# An Antibody Fv Against a DksA/TraR Zinc Finger Protein

An arginine, bordered by nonpolar side chains, stands out on the helical binding site of this Sphingopyxis DksA/TraR C4-type zinc finger protein. The structures and binding effects described here are computed predictions, not experimental results.

Target: MHNLSEIRAGLVARLDRLAAQVERLESQQRVPLDDDSGEQAIEREDDETIDAQQSAAAAEMKAVRLAIARLDAGHYGLCTACGIPIDAARLEAVPHAAHCIECEREFGGG

Starting Fv: VH: EVQLVESGGGLVQPGGSLRLSCAASGFTVSDDYLHWVRKAPGKGLEWVARIFLEGGSTRYADSVKGRFTISADTSKNTAYLQMNSLRAEDTAVYYCSRDPITRFIGLDYWGQGTLVTVSS VL: DIQMTQSPSSLSASVGDRVTITCRASQDIFDDLAWYQEKPGKAPKLLIYSDTTLESGVPSRFSGSRSGTDFTLTISSLQPEDFATYYCQQGLITPFTFGQGTKVEIK

Predicted starting complex, target first:
């Protein structure tokens, strides 16, 4: 079992990696479009993909910050919907998980 | 109770250096983000730098990058802003502020500010 | 850099008025937006974070809202202590830019 200090350090490291990812994706969006119509089409498709990746990263950052808040409040590892402890294997794979498997299935990937 | 107290401001010539201190109480400087923000005469707020000691990261505004260094000393619960190669445009009141890592940006506690004047 | 454009730069209002201040981000910043109040000779005070969440101890007459990249601070019934300069700030990408400020003055 990881202690709370190690879990917190891991969440913070994840937050830093996500923040760096958002900054890299933003710099890719600032590339001016070329006059070549073919290159412009490719760059526009990349922009839509980059927007989706930034949105996903921002959502994960929010989840990681909320997990740190739960840890600091003494509630880490408890399902926020039902209060039952989240399975240890799930927390190992997804340290910022907010729901047990049962509640996660009920909320549909929410 | 969270408190932040800035010190170290003063009058300095262009090209000179100053070190600002931000003494914290009511929280540990390594646990959250700590920012420096400045307000120049007749201008608005400008973000300067951020440190997160636990995460080992520092960030700077482009206008100060390479000249200013943000740091912290956990034994004194104090953050610092080392300002080198000072310019007239660096004249401002400098604030330190806390930003909890458990939420998106929100500088919830501010010091009273310390004045830095860069003049011949 | 992300530009944060506030409007208006200043406004005059009377006690009891509804006041609205707008901040537009130059790109999507999601809900990584804070609002601050600044009075002469005093440090800024956090009012709202995460675009709509009221900081503890801030009166309920303050509220925040968002439409895309447009963020709004509303004071539902202006009080004498609300005459100040207001700033927005984004926290998504360094530099963590502020808007240029909106001064709310007594009419």
């Amino acid at each position: 079992m990881h202690n709370l200090s190690e879990i917190r350090a891991g969440l913070v490291a994840r937050l830093d990696r996500l923040a760096a990812q958002v900054e890299r994706l933003e710099s890719q969006q600032r590339v001016p479009l070329d006059d070549d119509s073919g290159e412009q089409a490719i760059e526009r498709e990349d922009d839509e993909t980059i927007d989706a990746q930034q949105s996903a990263a921002a959502a994960e950052m929010k989840a990681v910050r909320l997990a740190i808040a739960r840890l600091d409040a003494g509630h880490y590892g408890l399902c926020t919907a039902c209060g039952i402890p989240i399975d240890a294997a799930r927390l190992e794979a997804v340290p910022h998980a907010a729901h047990c498997i049962e509640c996660e299935r009920e909320f549909g990937g929410g | 109770e969270v408190q932040l107290v800035e010190s170290g401001g003063g009058l300095v010539q262009p090209g000179g250096s100053l070190r600002l201190s931000c003494a914290a109480s009511g929280f540990t400087v390594s646990d959250d983000y700590l920012h420096w923000v400045r307000k120049a005469p007749g201008k608005g707020l400008e973000w300067v730098a951020r440190i997160f000691l636990e995460g080992g990261s520092t960030r700077y505004a482009d206008s100060v990058k390479g000249r200013f260094t943000i740091s912290a000393d956990t034994s004194k619960n104090t953050a610092y802003l080392q300002m080198n190669s000072l310019r007239a445009e660096d004249t401002a009141v400098y604030y330190c502020s806390r930003d909890p890592i458990t939420r998106f940006i929100g500088l919830d506690y501010w010091g009273q500010g310390t004045l830095v004047t860069v003049s011949s | 850099d992300i530009q944060m454009t506030q409007s208006p730069s200043s406004l005059s209002a009377s006690v009891g008025d509804r006041v609205t201040i707008t901040c537009r981000a130059s790109q999507d910043i999601f809900d990584d937006l804070a609002w601050y109040q600044e009075k002469p000779g005093k440090a800024p005070k956090l009012l709202i974070y995460s675009d709509t969440t009221l900081e503890s101890g801030v009166p309920s007459r303050f509220s925040g809202s968002r439409s895309g990249t447009d963020f709004t601070l509303t004071i539902s019934s202006l009080q004498p202590e609300d005459f100040a300069t207001y700033y927005c700030q984004q926290g998504l990408i360094t530099p963590f830019t502020f808007g240029q400020g909106t001064k709310v003055e007594i009419k």

Numbering is sequential along each chain. H: and L: mark the antibody's heavy and light chains, and unprefixed residues belong to the target. Initially, CDR-H3 surrounds that arginine, Arg65, CDR-H2 meets Arg8 and Val12, and the light chain spans Val22 to Lys62. Each variant is built on and compared with the template, the best design so far.

## 1. H:F104Y

H:F104Y, in CDR-H3, is predicted to be strongly deleterious. H:Phe104 lies against Lys62 and Arg65, whereas tyrosine yields no reliable binding geometry. There may be no room for the added hydroxyl.

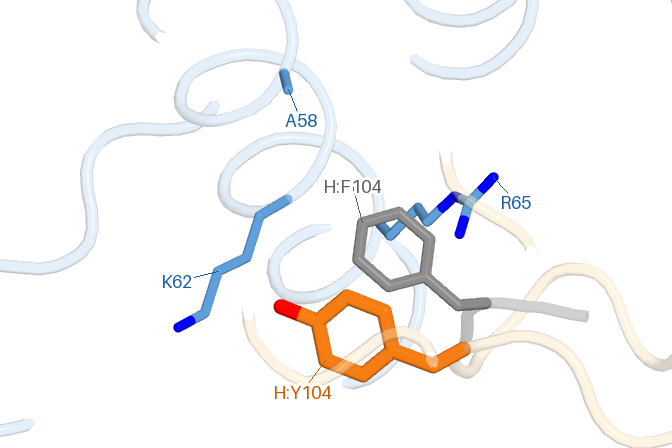
H:F104Y near Lys62 and Arg65, with the old side chain gray, the new one orange and target residues blue. In every panel, a dashed line is a polar contact in that particular model; the text goes by what most predictions agree on, which may be fewer bonds.

## 2. H:F104N and L:L92F

Together, H:F104N and L:L92F are predicted to be strongly beneficial. H:Asn104 hydrogen-bonds to Arg65, while the backbone bonds from H:Ile101 and H:Arg103 to that residue disappear. In CDR-L3, L:Phe92 keeps leucine's Val22 contact and also reaches Ala58, plausibly covering more nonpolar surface. Either replacement could drive the gain, and both enter the template.

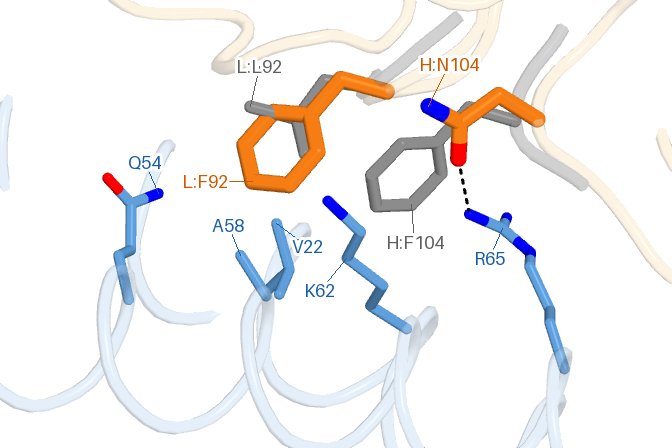
H:F104N and L:L92F with Val22, Ala58 and Arg65.

## 3. L:F92M and L:T94H

Pairing L:F92M with L:T94H is predicted to be deleterious. Methionine loses Ala58 and only grazes Val22, and histidine gives up threonine's hydrogen bond to Glu23. Both CDR-L3 positions loosen, so neither can be blamed alone.

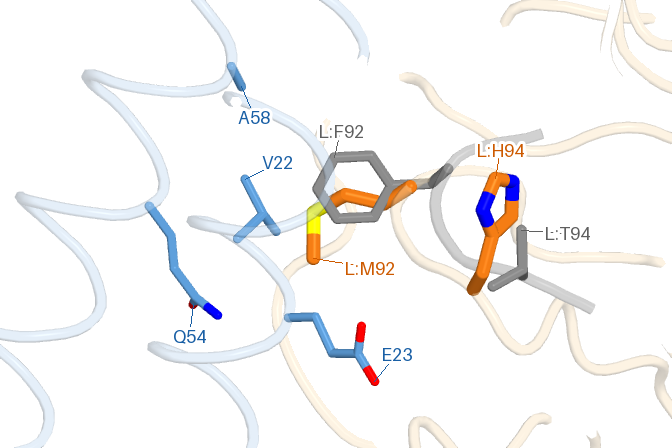
L:F92M and L:T94H with Val22, Glu23 and Ala58.

## 4. H:I101R and L:F92M

A strongly deleterious effect is predicted for H:I101R with L:F92M. No dependable pose emerges. H:Ile101 contacts Val12 and Leu15, a nonpolar patch that probably suits a charge poorly, although the missing L:Phe92 ring may also matter.

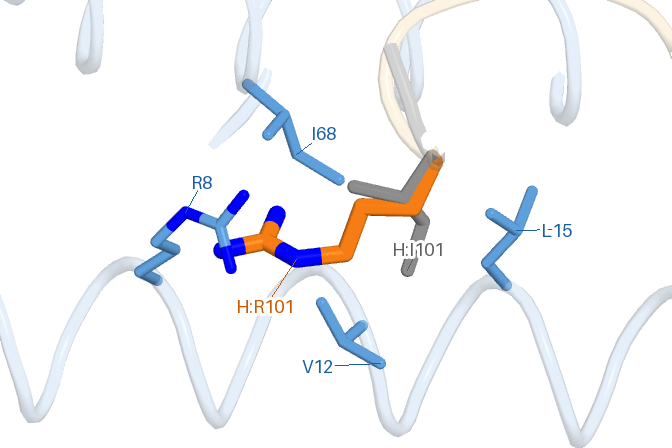
H:I101R, overlaid on the template's pose, near Arg8, Val12, Leu15 and Ile68.

## 5. H:T102V

H:T102V is predicted to be neutral. Valine has threonine's branched shape and retains the Ile68 and Ala69 contacts, suggesting that the hydroxyl is dispensable. The template keeps threonine.

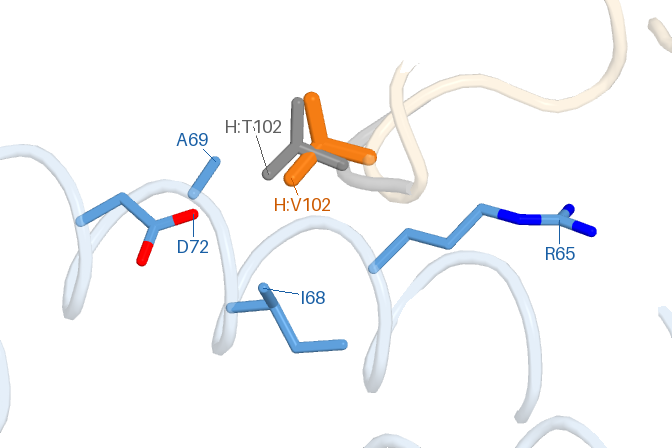
H:T102V beside Ile68 and Ala69.

## 6. H:R59E

The CDR-H2 charge reversal H:R59E is predicted to be strongly deleterious. H:Arg59 forms a salt bridge with Glu23, while glutamate finds no stable partner and the antibody binds in a different pose. Repulsion from Glu23 is a likely cause.

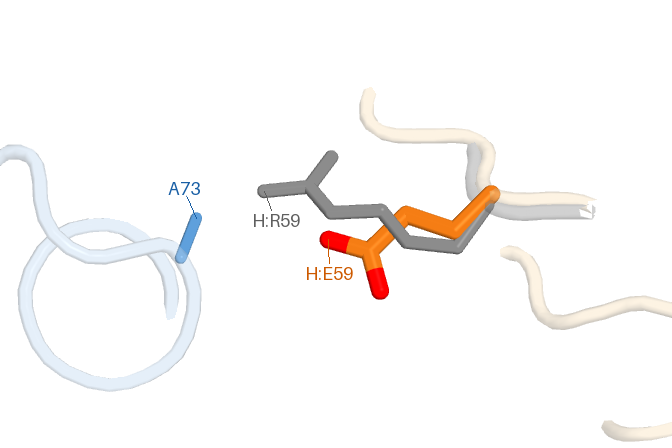
H:R59E with Ala73, the old binder overlaid on the new pose.

## 7. H:T102Q and L:I93W

Combining H:T102Q and L:I93W is predicted to be strongly deleterious. Glutamine still meets Ile68 and Ala69, and tryptophan adds Gln54 to isoleucine's contacts with Val22 and Glu26. Although the H:Asp31 backbone bond to Arg8 disappears, it also does so in neutral variant 5. The contacts leave this result unexplained.

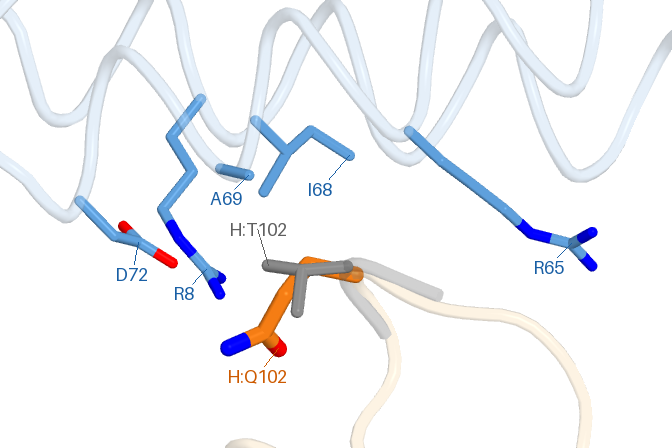
H:T102Q near Arg65, Ile68 and Ala69.

## 8. H:T102V and L:F30L

H:T102V with L:F30L is predicted to be deleterious. In CDR-L1, L:Phe30 covers Gln54, Ser55 and Ala58, but leucine merely brushes Ala58. H:Val102 keeps Ile68 and loses Ala69. Since valine alone is neutral, the lost ring is the likelier cause.

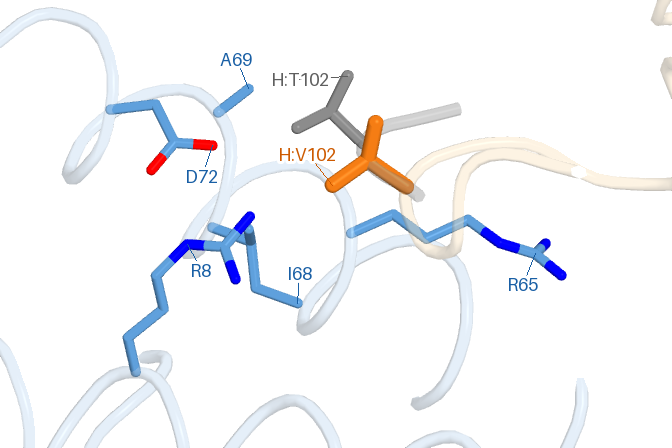
H:T102V with Ile68, Ala69 and Asp72.

## 9. L:F92Y

On its own, L:F92Y is predicted to be deleterious. The ring keeps Val22 but exchanges Ala58 for Glu26, perhaps because the hydroxyl fits poorly against nonpolar surface. New hydrogen bonds from L:Gln27 to Glu26 and Arg30 do not compensate.

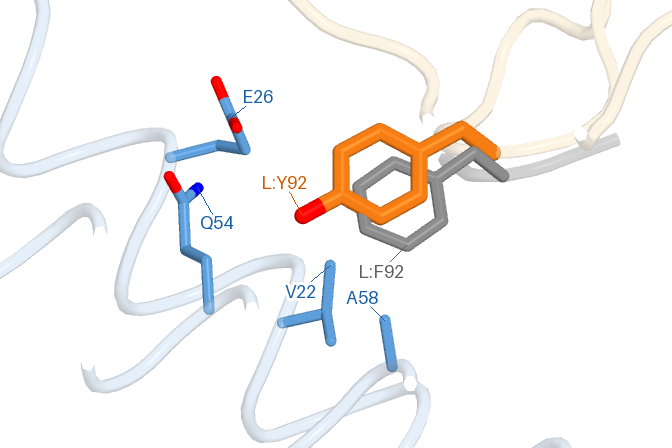
L:F92Y among Val22, Glu26, Gln54 and Ala58.

## 10. H:I105P

For H:I105P, the predicted effect is beneficial. Isoleucine has no persistent target contact, whereas proline rests against Arg65, and H:Ile101 moves from Val12 and Leu15 to Ile68. Proline's constrained backbone may also help hold CDR-H3 in shape. It joins the template.

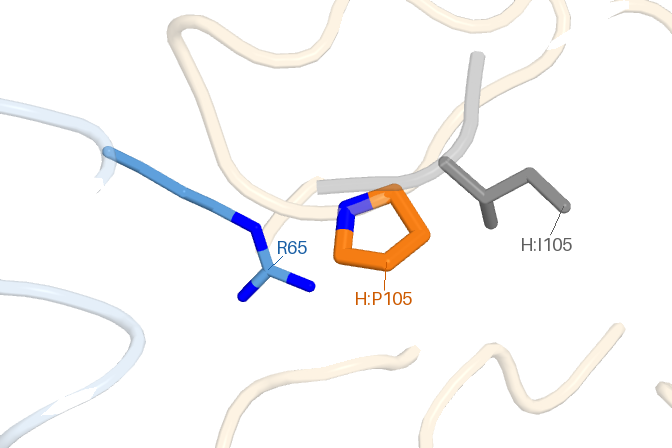
H:I105P beside Arg65.

## 11. H:Y33R and L:Q27R

The pair H:Y33R and L:Q27R is predicted to be neutral. L:Arg27 turns glutamine's marginal contacts into a salt bridge with Glu26 and a hydrogen bond to Gln54. In CDR-H1, however, a tyrosine that skims Leu15 becomes a positive charge near Arg65, and the H:Arg59 bridge to Glu23 is lost. Gains and losses may cancel, and neither replacement is kept.

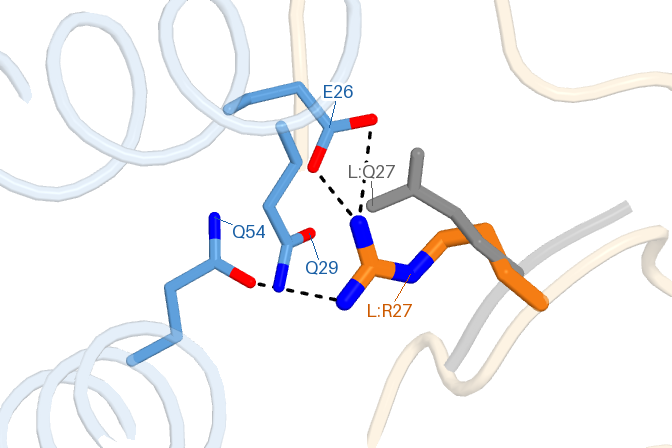
L:Q27R with Glu26, Gln29 and Gln54.

## 12. L:Q27L and L:I93N

L:Q27L together with L:I93N is predicted to be strongly deleterious. Leucine settles against Glu26. Asparagine contacts Glu23 and hydrogen-bonds to Glu26 but abandons Val22, and H:Pro105 loses Arg65. Trading nonpolar coverage for an exposed hydrogen bond may be costly, though neither replacement is isolated.

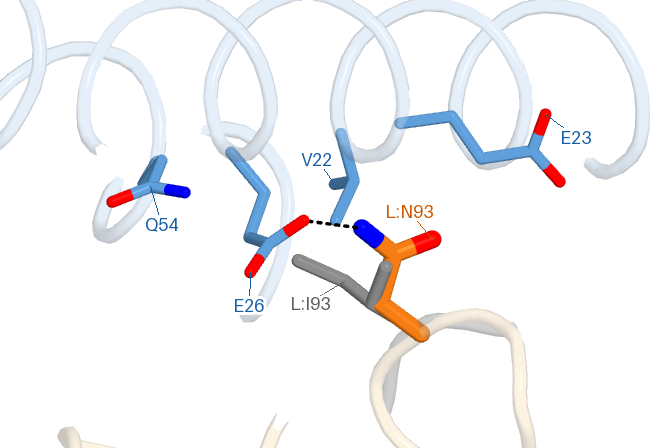
L:I93N with Val22, Glu23 and Glu26.

## 13. H:R103T and L:F92Y

Introducing H:R103T and L:F92Y is predicted to be strongly deleterious. No reliable pose remains. Tyrosine is already unfavorable in variant 9, and H:Arg103 has only slight contact with Arg65 in the template, so the contacts do not explain the severity.

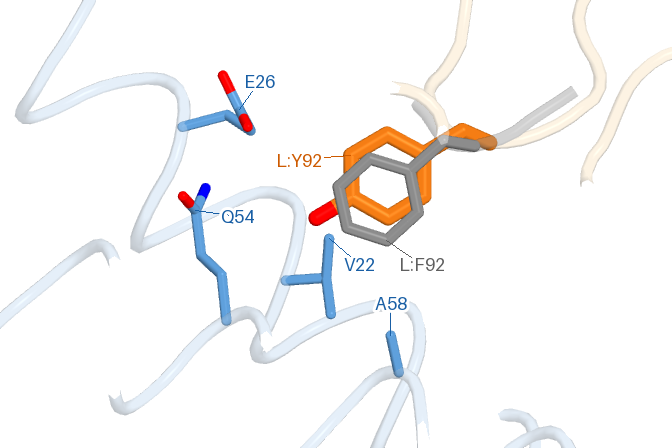
L:F92Y near Val22, Gln54 and Ala58.

## 14. H:I101W

The single replacement H:I101W is predicted to be strongly deleterious. Isoleucine fits against Ile68, while tryptophan leaves the binding geometry uncertain. As with the arginine of variant 4, the side chain may simply be too large.

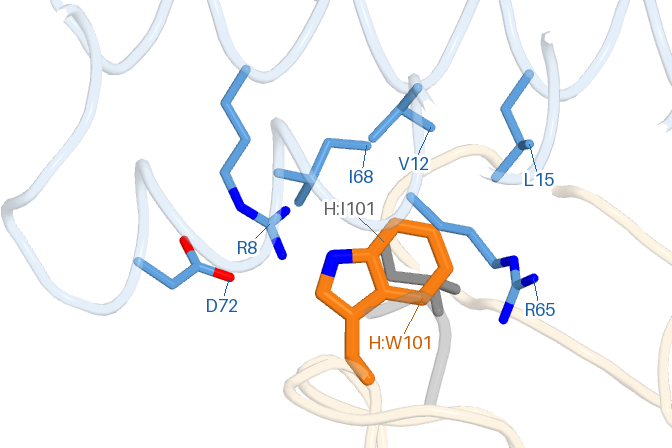
H:I101W near Val12, Leu15, Arg65 and Ile68.

## 15. L:Q27Y and L:P95R

A beneficial effect is predicted for L:Q27Y with L:P95R. Where glutamine makes only light contact, L:Tyr27 lies across Glu26 and Gln29 and hydrogen-bonds to Gln29 and Gln54, a good match for a polar surface. L:Arg95 replaces a proline without stable contacts and forms a salt bridge with Glu23, as the L:Thr94 hydrogen bond there disappears. Their shares of the gain are unknown, and both enter the template.

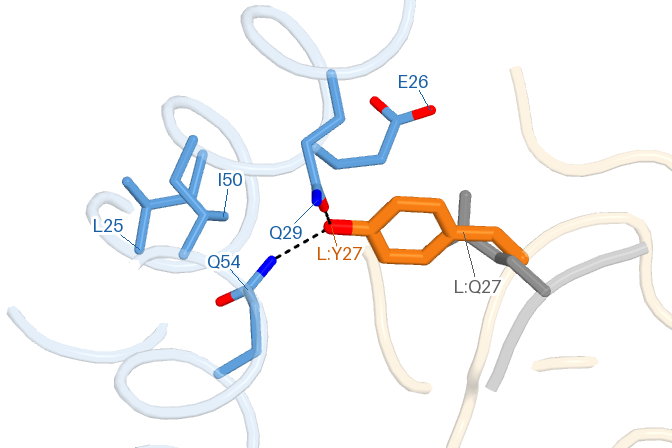
L:Q27Y with Glu26, Gln29 and Gln54.

## 16. H:F52V and L:D31P

H:F52V plus L:D31P is predicted to be strongly deleterious. In CDR-H2, valine keeps Val12 but loses the ring's contact with Asp16. In CDR-L1, proline removes the salt bridge to Lys62. The pose shifts and H:Arg59 parts from Glu23, suggesting that one or both original residues help position the antibody.

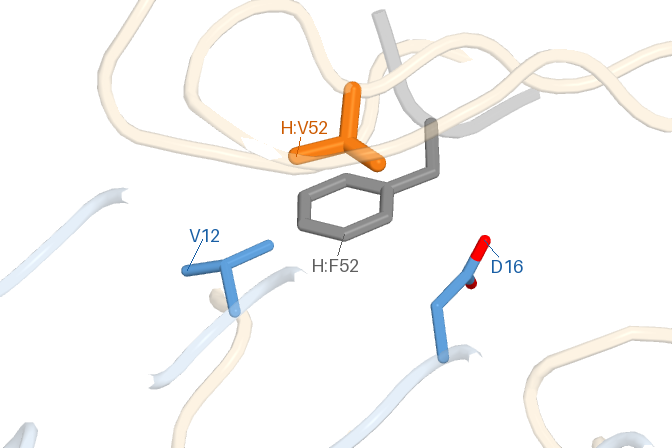
H:F52V beside Val12 and Asp16.

## 17. H:N104P and L:F30L

With H:N104P and L:F30L, the prediction is deleterious. Proline, like asparagine in this template, only grazes Arg65. Leucine again gives up Gln54 and Ser55, and L:Phe92 loses Ala58 and Met61. This echoes variant 8, although proline may contribute.

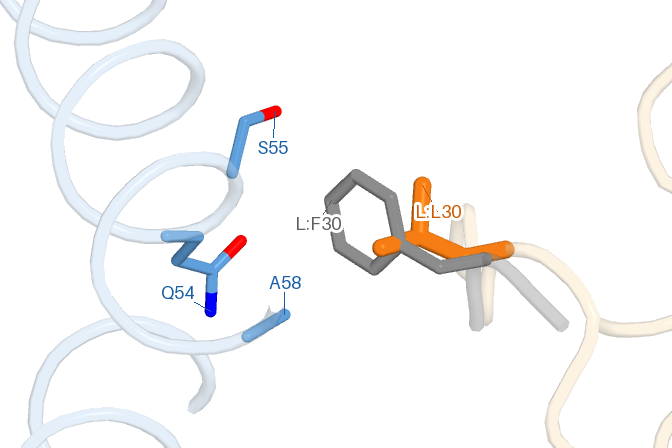
L:F30L with Gln54, Ser55 and Ala58.

## The resulting design

Variant 15 is the best overall, carrying H:F104N, H:I105P, L:Q27Y, L:L92F and L:P95R. It is predicted to bind far better than the starting Fv, and its interface is modelled with confidence.

Final Fv: VH: EVQLVESGGGLVQPGGSLRLSCAASGFTVSDDYLHWVRKAPGKGLEWVARIFLEGGSTRYADSVKGRFTISADTSKNTAYLQMNSLRAEDTAVYYCSRDPITRNPGLDYWGQGTLVTVSS VL: DIQMTQSPSSLSASVGDRVTITCRASYDIFDDLAWYQEKPGKAPKLLIYSDTTLESGVPSRFSGSRSGTDFTLTISSLQPEDFATYYCQQGFITRFTFGQGTKVEIK

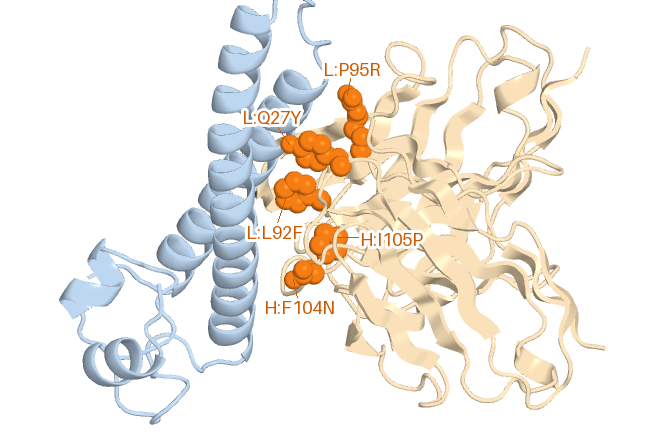
The final complex, with the target pale blue, the binder pale orange and side chains that differ from the start as orange spheres.

## What the target wants

The predictions favor compact CDR-H3 side chains around Arg65: H:Ile101 against Leu15 and Ile68, threonine or valine at H:102 against Ile68 and Ala69, and H:Pro105 against Arg65 itself. The best design also has H:Asn104 and a backbone hydrogen bond from H:Arg103 to Arg65.

On the light chain, they favor phenylalanine at L:30 and L:92, covering the surface around Ala58, with L:Ile93 against Val22. Tyrosine suits L:27, where the surroundings are polar.

Complementary charges complete the modelled interface, with H:Arg59 and L:Arg95 at Glu23, H:Glu54 at Arg8 and L:Asp31 at Lys62. H:Phe52 covers Val12 and Asp16.

The predictions argue against bulk at H:101, tyrosine at H:104 or L:92, and a negative charge at H:59. Smaller or more flexible substitutes for the interface phenylalanines at H:52, L:30 and L:92 also look unfavorable, though these appear only in paired replacements.